A lysine on a helix of the target, a RelE/ParE family toxin from the Rhizobium/Agrobacterium group, lay where the charged and hydrophobic parts of the binding site met. An arginine preceded it in the chain, and a glutamate and several leucines lay nearby. The binder was a nanobody, numbered here sequentially along its chain.

Target sequence: MPAKLFWTPKARVDVKSIYIKMREEQPRSSDRYFANIRRKVELLIEHPRLGERHPEVFRTARMLVEAPYVILYEIRPDTDDGPIDTVEIVRVVDGRRDLSALYKT

Starting nanobody: QVQLVETGGGLVQPGGSLRLSCTASGFPDDYDLLTWYRQAPGKQRELVAVIRADSTSANYTDSVRGRFTISRDNTKNMVYLQMNSLKPEDTAVYYCNVLKSRSWGQGTQVTVSS

Structure prediction before any mutation:
Amino acid sequence: MPAKLFWTPKARVDVKSIYIKMREEQPRSSDRYFANIRRKVELLIEHPRLGERHPEVFRTARMLVEAPYVILYEIRPDTDDGPIDTVEIVRVVDGRRDLSALYKT
Amino acid sequence: QVQLVETGGGLVQPGGSLRLSCTASGFPDDYDLLTWYRQAPGKQRELVAVIRADSTSANYTDSVRGRFTISRDNTKNMVYLQMNSLKPEDTAVYYCNVLKSRSWGQGTQVTVSS
Repeated sequence: MPAKLFWTPKARVDVKSIYIKMREEQPRSSDRYFANIRRKVELLIEHPRLGERHPEVFRTARMLVEAPYVILYEIRPDTDDGPIDTVEIVRVVDGRRDLSALYKT
Repeated sequence: QVQLVETGGGLVQPGGSLRLSCTASGFPDDYDLLTWYRQAPGKQRELVAVIRADSTSANYTDSVRGRFTISRDNTKNMVYLQMNSLKPEDTAVYYCNVLKSRSWGQGTQVTVSS
């Protein structure tokens, strides 16, 4: 069963910032990079558990890799099996950062 | 249209390894997502692994993470799935594809049995 996909306001800002930066630095490839992020996120509609759990970032975190960025998201319910109702994209950030520092310990 | 041919399947004992290959005519642009799916008898086809066509990012389902590796050889127009530490639960027909393509190859059978 497909899950409903949502983006937090912060995640939407993250993606917009990446897109603007990419158009300035690599205009020929920027639209394809944005499309690749969107396509990978859309995988989560049918495959919500594709991302590995990363509880060291925050308790319910899951992560997809789209180098150099990572896509942090949550599923609801937060389970290892069974149907999933929602997928929420929480952040899209540079994966070279200390990701645990985004959320205080 | 991309035509896909999967090879490399076979019968292997638990704990063994296989390397699946996917050849494609008209391989997609570098930024398309290349996938491996599998389908066990009586079950829905499930995604196993995905990699961007330029080989920079890979993601795996929990059941195979750490055991399977998807890769691409750009010089040979090939996509691979290296399968290690195989379990009976990995028994399935394996298919490669481009994300959201409705065209499927015939797949390659992997059987893990003692």

At the start, that lysine, Lys40, formed a hydrogen bond with the binder's Asn59. Binder Asp32 and Arg52 made salt bridges to target Arg39 and Glu66, respectively, while binder Val50 rested against target Leu43 and Leu50. All structures and binding outcomes described here were predicted by computation, and none was measured.

The first trial put proline in place of Asp32 in the binder's CDR1, and predicted binding was reduced. The aspartate had paired with target Arg39, whereas proline found no lasting contact. Losing the charge pair was the likely cost, although proline could also have constrained the loop. The starting sequence remained the working design.

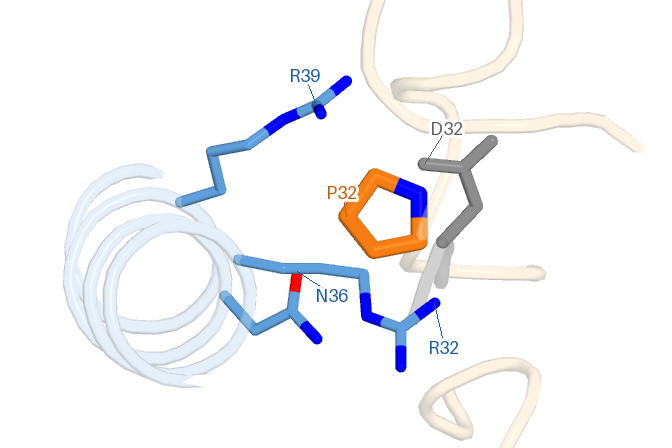
Proline (orange) in place of Asp32 (gray), with target Arg32, Asn36 and Arg39 in blue. Here and below, any dashes link polar atoms that lie close in one sampled model; some don't hold up in repeat predictions, and the text doesn't count them.

Glycine in place of Asp54, in CDR2, scored above the working design and was carried forward. Neither residue had a steady hold on the target, so the contacts did not explain the gain. Glycine allows backbone angles that other residues disfavor, and may have eased the turn of the loop.

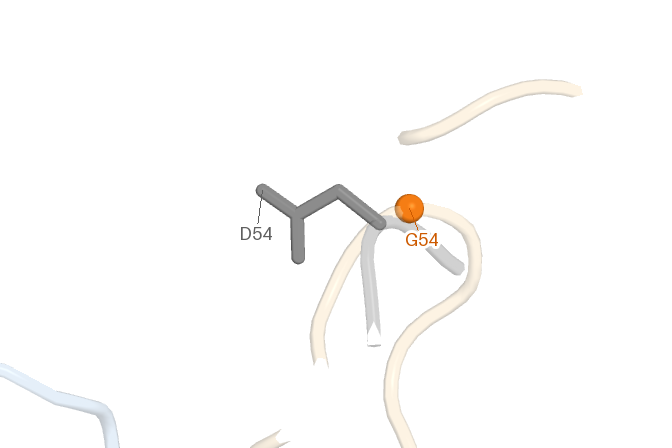
Glycine in place of Asp54, with no target residue near enough to draw.

With phenylalanine in place of Leu99, in CDR3, the modelled interface improved. Leucine had touched target Leu43, and the ring extended that contact to Glu42 and Glu46. Framework Tyr37 also gained a hydrogen bond to target His47, although some contacts lapsed, including the salt bridge from binder Asp62 to target Arg62. The broader side chain probably covered the helix better, and it joined the working design.

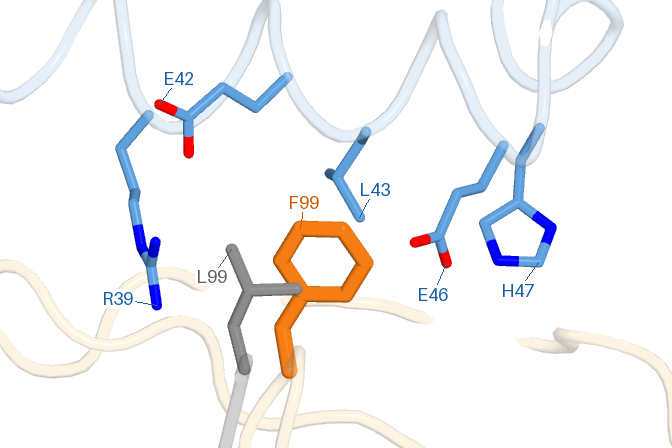
Phenylalanine in place of Leu99, beside target Glu42, Leu43, Glu46 and His47.

The next trial combined lysine in place of Leu33, serine in place of Asn59 and tyrosine in place of Phe99, and scored far below the working design. The variant could not be placed reliably on the target. Binder Leu33 had lain against target Arg39, Lys40 and Leu43, a plausibly hostile setting for another positive charge. With all three loops altered, however, no single edit could be blamed.

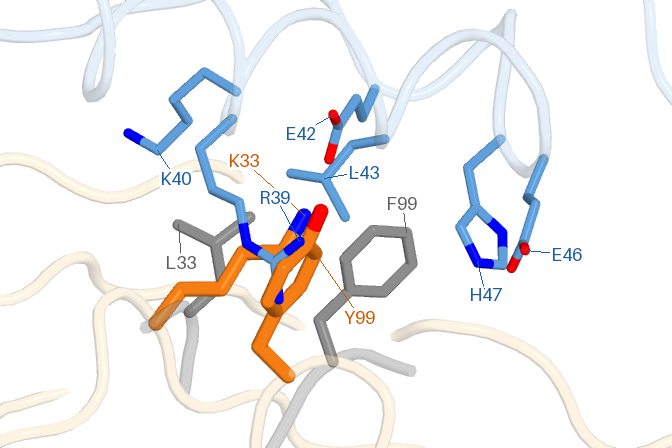
Tyrosine in place of Phe99 and lysine in place of Leu33, laid onto the earlier pose near target Arg39, Lys40, Glu42 and Leu43.

Phenylalanine in place of Arg52, in CDR2, gave a much poorer predicted binder. The ring touched target Asn36, Arg39, Lys40 and Glu66, but the salt bridge to Glu66 disappeared, and binder Leu33 lost its contact with Arg39 and Lys40. A new hydrogen bond from binder Ser55 to Glu66 did not compensate. A nonpolar ring apparently suited these polar surroundings badly.

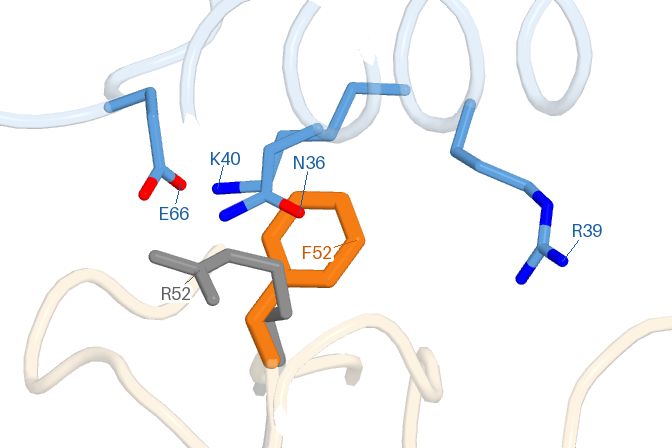
Phenylalanine in place of Arg52, among target Asn36, Arg39, Lys40 and Glu66.

Histidine in place of Arg52, methionine in place of Ser57 and glutamate in place of Lys100 together underperformed by a wide margin in silico. The original arginine and lysine had paired with target Glu66 and Glu46, and the serine had hydrogen-bonded to the backbone of target Ala67. No dependable binding arrangement emerged for the variant. Reversing a charge beside Glu46 may have caused repulsion, but that edit was not tested alone.

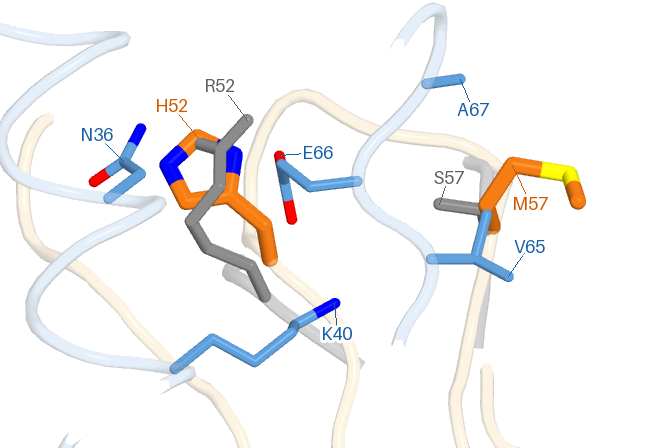
Histidine in place of Arg52 and methionine in place of Ser57, near target Asn36, Lys40, Glu66 and Ala67.

With tryptophan in place of Ser57, in CDR2, the modelled interface deteriorated sharply. The hydrogen bond to the target backbone moved from Ala67 to Val65, and the ring leaned on target Lys40 and Leu64. Meanwhile, binder Arg52 lost its packing against Glu66 and sat close to the like-charged Lys40. The added bulk seemed to disturb its neighbors more than its own contacts repaid.

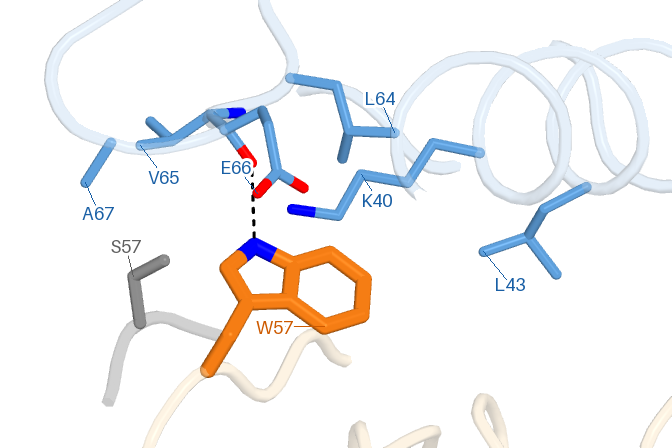
Tryptophan in place of Ser57, with target Lys40, Leu64, Val65 and Ala67.

Glutamate in place of Phe99 greatly reduced predicted binding. It formed a salt bridge with target Arg39 but gave up the ring's contacts with Glu42, Leu43 and Glu46. The nanobody shifted, and its Tyr37 lost the hydrogen bond to target His47. A new charge pair evidently could not replace nonpolar coverage of this partly acidic stretch, and Phe99 stayed.

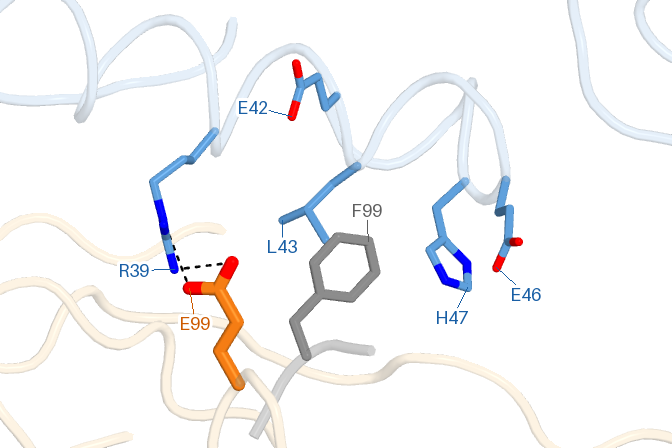
Glutamate in place of Phe99, with target Arg39, Glu42, Leu43 and Glu46.

Proline in place of Asp30, serine in place of Arg52 and glycine in place of Thr56 together improved predicted binding. Where arginine had made a salt bridge with target Glu66, serine hydrogen-bonded to both Glu66 and Lys40. A small hydroxyl can donate and accept, which plausibly suited a position between opposite charges. Binder Tyr31 gained contact with target Arg32 and used its backbone to bond to Asn36 and Arg39, while Phe99 lost touch with target Glu46. Positions 30 and 56 made no persistent contact before or after, but could have reshaped CDR1 and CDR2, so the credit belonged to the set. All three edits entered the working design.

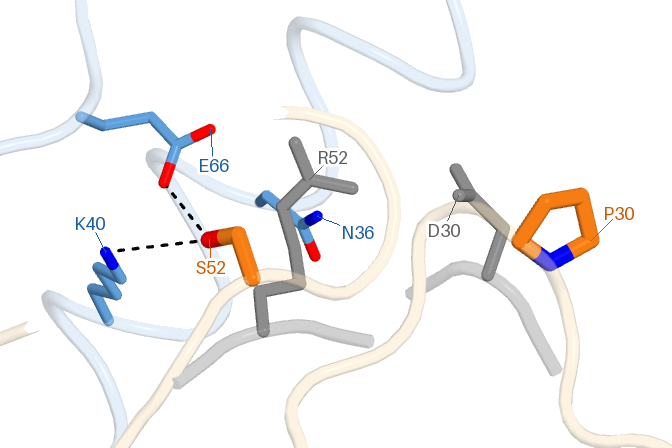
Serine in place of Arg52 and proline in place of Asp30, with target Asn36, Lys40 and Glu66.

Leucine in place of Asn59, in CDR2, scored far below this working design. It preserved the packing against target Leu50 and Leu64 but could not hydrogen-bond to Lys40. Binder Ser52 also lost its bonds to Lys40 and Glu66, although Ser57 picked up one to the lysine. Because leucine and asparagine are similar in size, the result suggested that the amide supported a wider polar network.

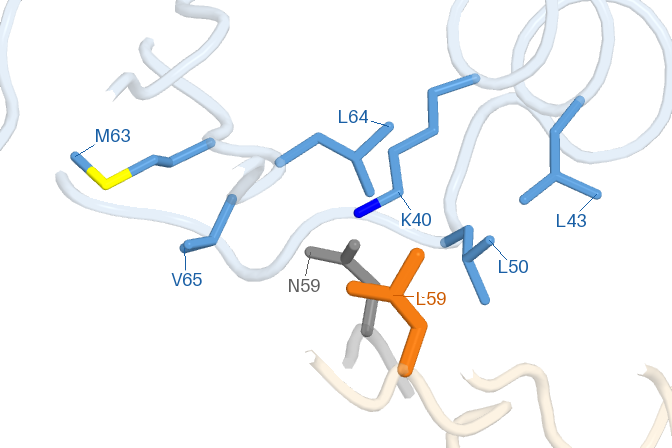
Leucine in place of Asn59, beside target Lys40, Leu50 and Leu64.

Arginine in place of Asn59 made a far poorer predicted binder, with no trustworthy placement on the target. A long, positive side chain probably fitted badly where the compact amide had met target Lys40.

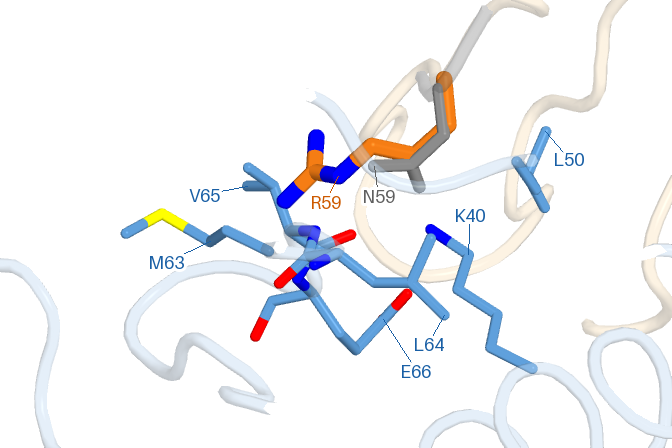
Arginine in place of Asn59, laid onto the earlier pose near target Lys40, Leu50 and Leu64.

With arginine in place of Tyr31, alanine in place of Ser55 and lysine in place of Ser57, the modelled interface deteriorated greatly. Position 31 lost its backbone bonds to target Asn36 and Arg39, alanine could not keep the hydrogen bond to Glu66, and lysine lost the bond to the Ala67 backbone. The link from binder Ser52 to target Lys40 also broke. Both the lost bonds and the positive charge added near target Arg32 and Lys40 may have contributed.

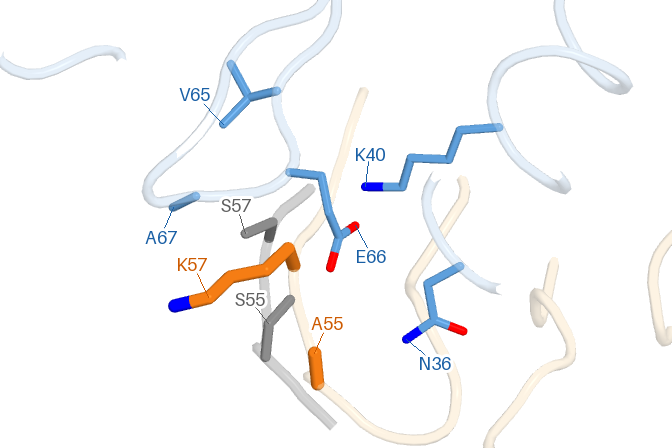
Lysine in place of Ser57 and alanine in place of Ser55, near target Asn36, Lys40, Glu66 and Ala67.

Glutamate in place of Tyr31, in CDR1, left predicted binding essentially unchanged. It gained a salt bridge with target Arg32 and kept the backbone bond to Arg39, but lost the contact with Tyr33 and the bond to Asn36. Gains and losses appeared to cancel, and the working design retained tyrosine.

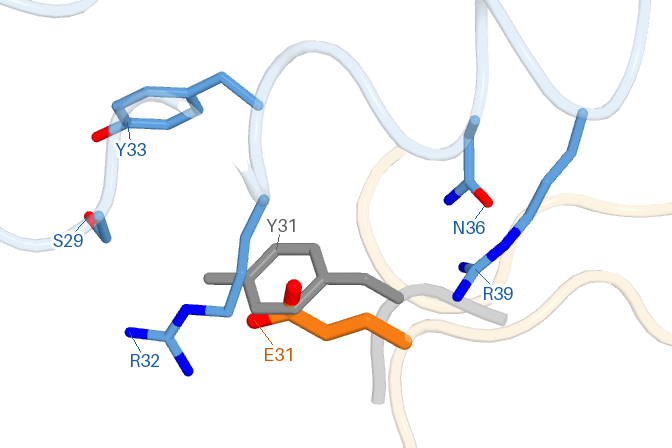
Glutamate in place of Tyr31, with target Arg32, Tyr33, Asn36 and Arg39.

A variant with phenylalanine in place of Tyr31, leucine in place of Val50 and aspartate in place of Asn59 underperformed heavily in silico. Aspartate formed a salt bridge with target Lys40, but binder Ser57 lost its backbone bond to that lysine. The new leucine exchanged target Leu43 for Lys40, and phenylalanine retained only the contact with target Arg32. An attractive charge pair thus failed to rescue the combination, whose separate effects remained unknown.

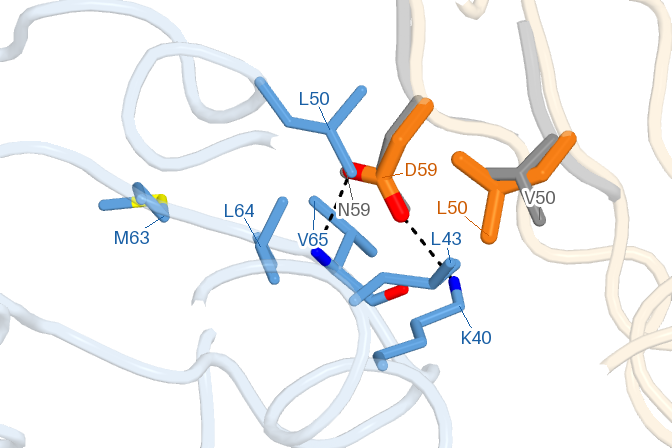
Aspartate in place of Asn59 and leucine in place of Val50, facing target Lys40, Leu43, Leu50 and Leu64.

Proline in place of Val50 reduced predicted binding severely, and the model settled on no credible complex. Valine had nestled against target Leu43 and Leu50. Proline lacks a backbone amide hydrogen and may have distorted the strand leading into CDR2.

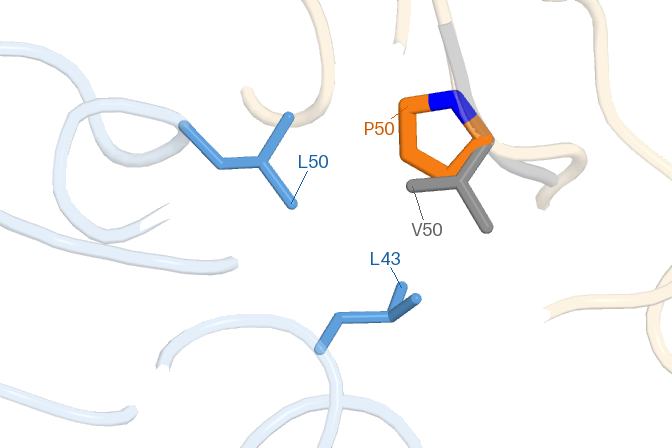
Proline in place of Val50, laid onto the earlier pose beside target Leu43 and Leu50.

Leucine in place of Val50, valine in place of Asn59 and leucine in place of Phe99 jointly scored far below the working design. The variant's position was too uncertain for its contacts to be read. All three original residues had touched the target's leucines, and Asn59 had also bonded to Lys40, so hydrophobic character alone seemed insufficient here.

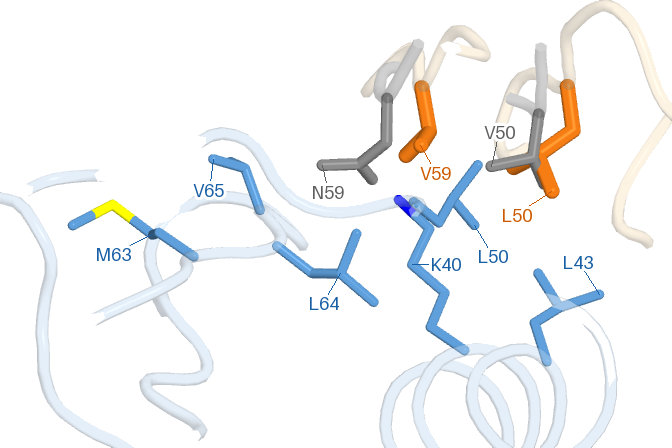
Valine in place of Asn59 and leucine in place of Val50, with target Lys40, Leu43, Leu50 and Leu64.

The best design overall carried proline in place of Asp30, serine in place of Arg52, glycine in place of Asp54, glycine in place of Thr56 and phenylalanine in place of Leu99. It was a far better predicted binder than the starting nanobody, and its interface was modelled with confidence.

Final nanobody: QVQLVETGGGLVQPGGSLRLSCTASGFPDPYDLLTWYRQAPGKQRELVAVISAGSGSANYTDSVRGRFTISRDNTKNMVYLQMNSLKPEDTAVYYCNVFKSRSWGQGTQVTVSS

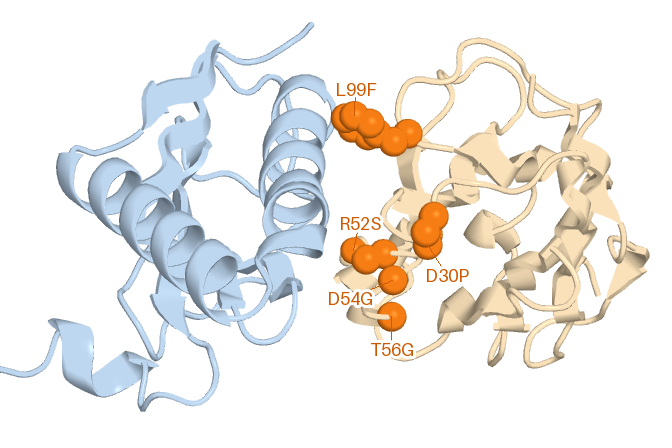
The final complex, with the target pale blue, the binder pale orange and the side chains that differ from the start as orange spheres.

The predictions favored a binder that met target Lys40 and Glu66 with small, neutral hydrogen-bonding side chains: serines at positions 52, 55 and 57 and asparagine at 59. Beside this network, binder Leu33, Leu47 and Val50 covered target Leu43 and Leu50, and phenylalanine at 99 suited the helix better than leucine or glutamate. Binder Asp32 and Lys100 supplied opposite charges for target Arg39 and Glu42, while position 31 accepted either tyrosine or glutamate. Away from the contacts, glycine was preferred to aspartate at 54. The predictions disfavored bulky rings at 52 and 57, leucine or arginine at 59, and proline at 32 or 50. New contacts and salt bridges were generally not worth having when they disrupted the hydrogen bonds around Lys40 or the packing on Leu43.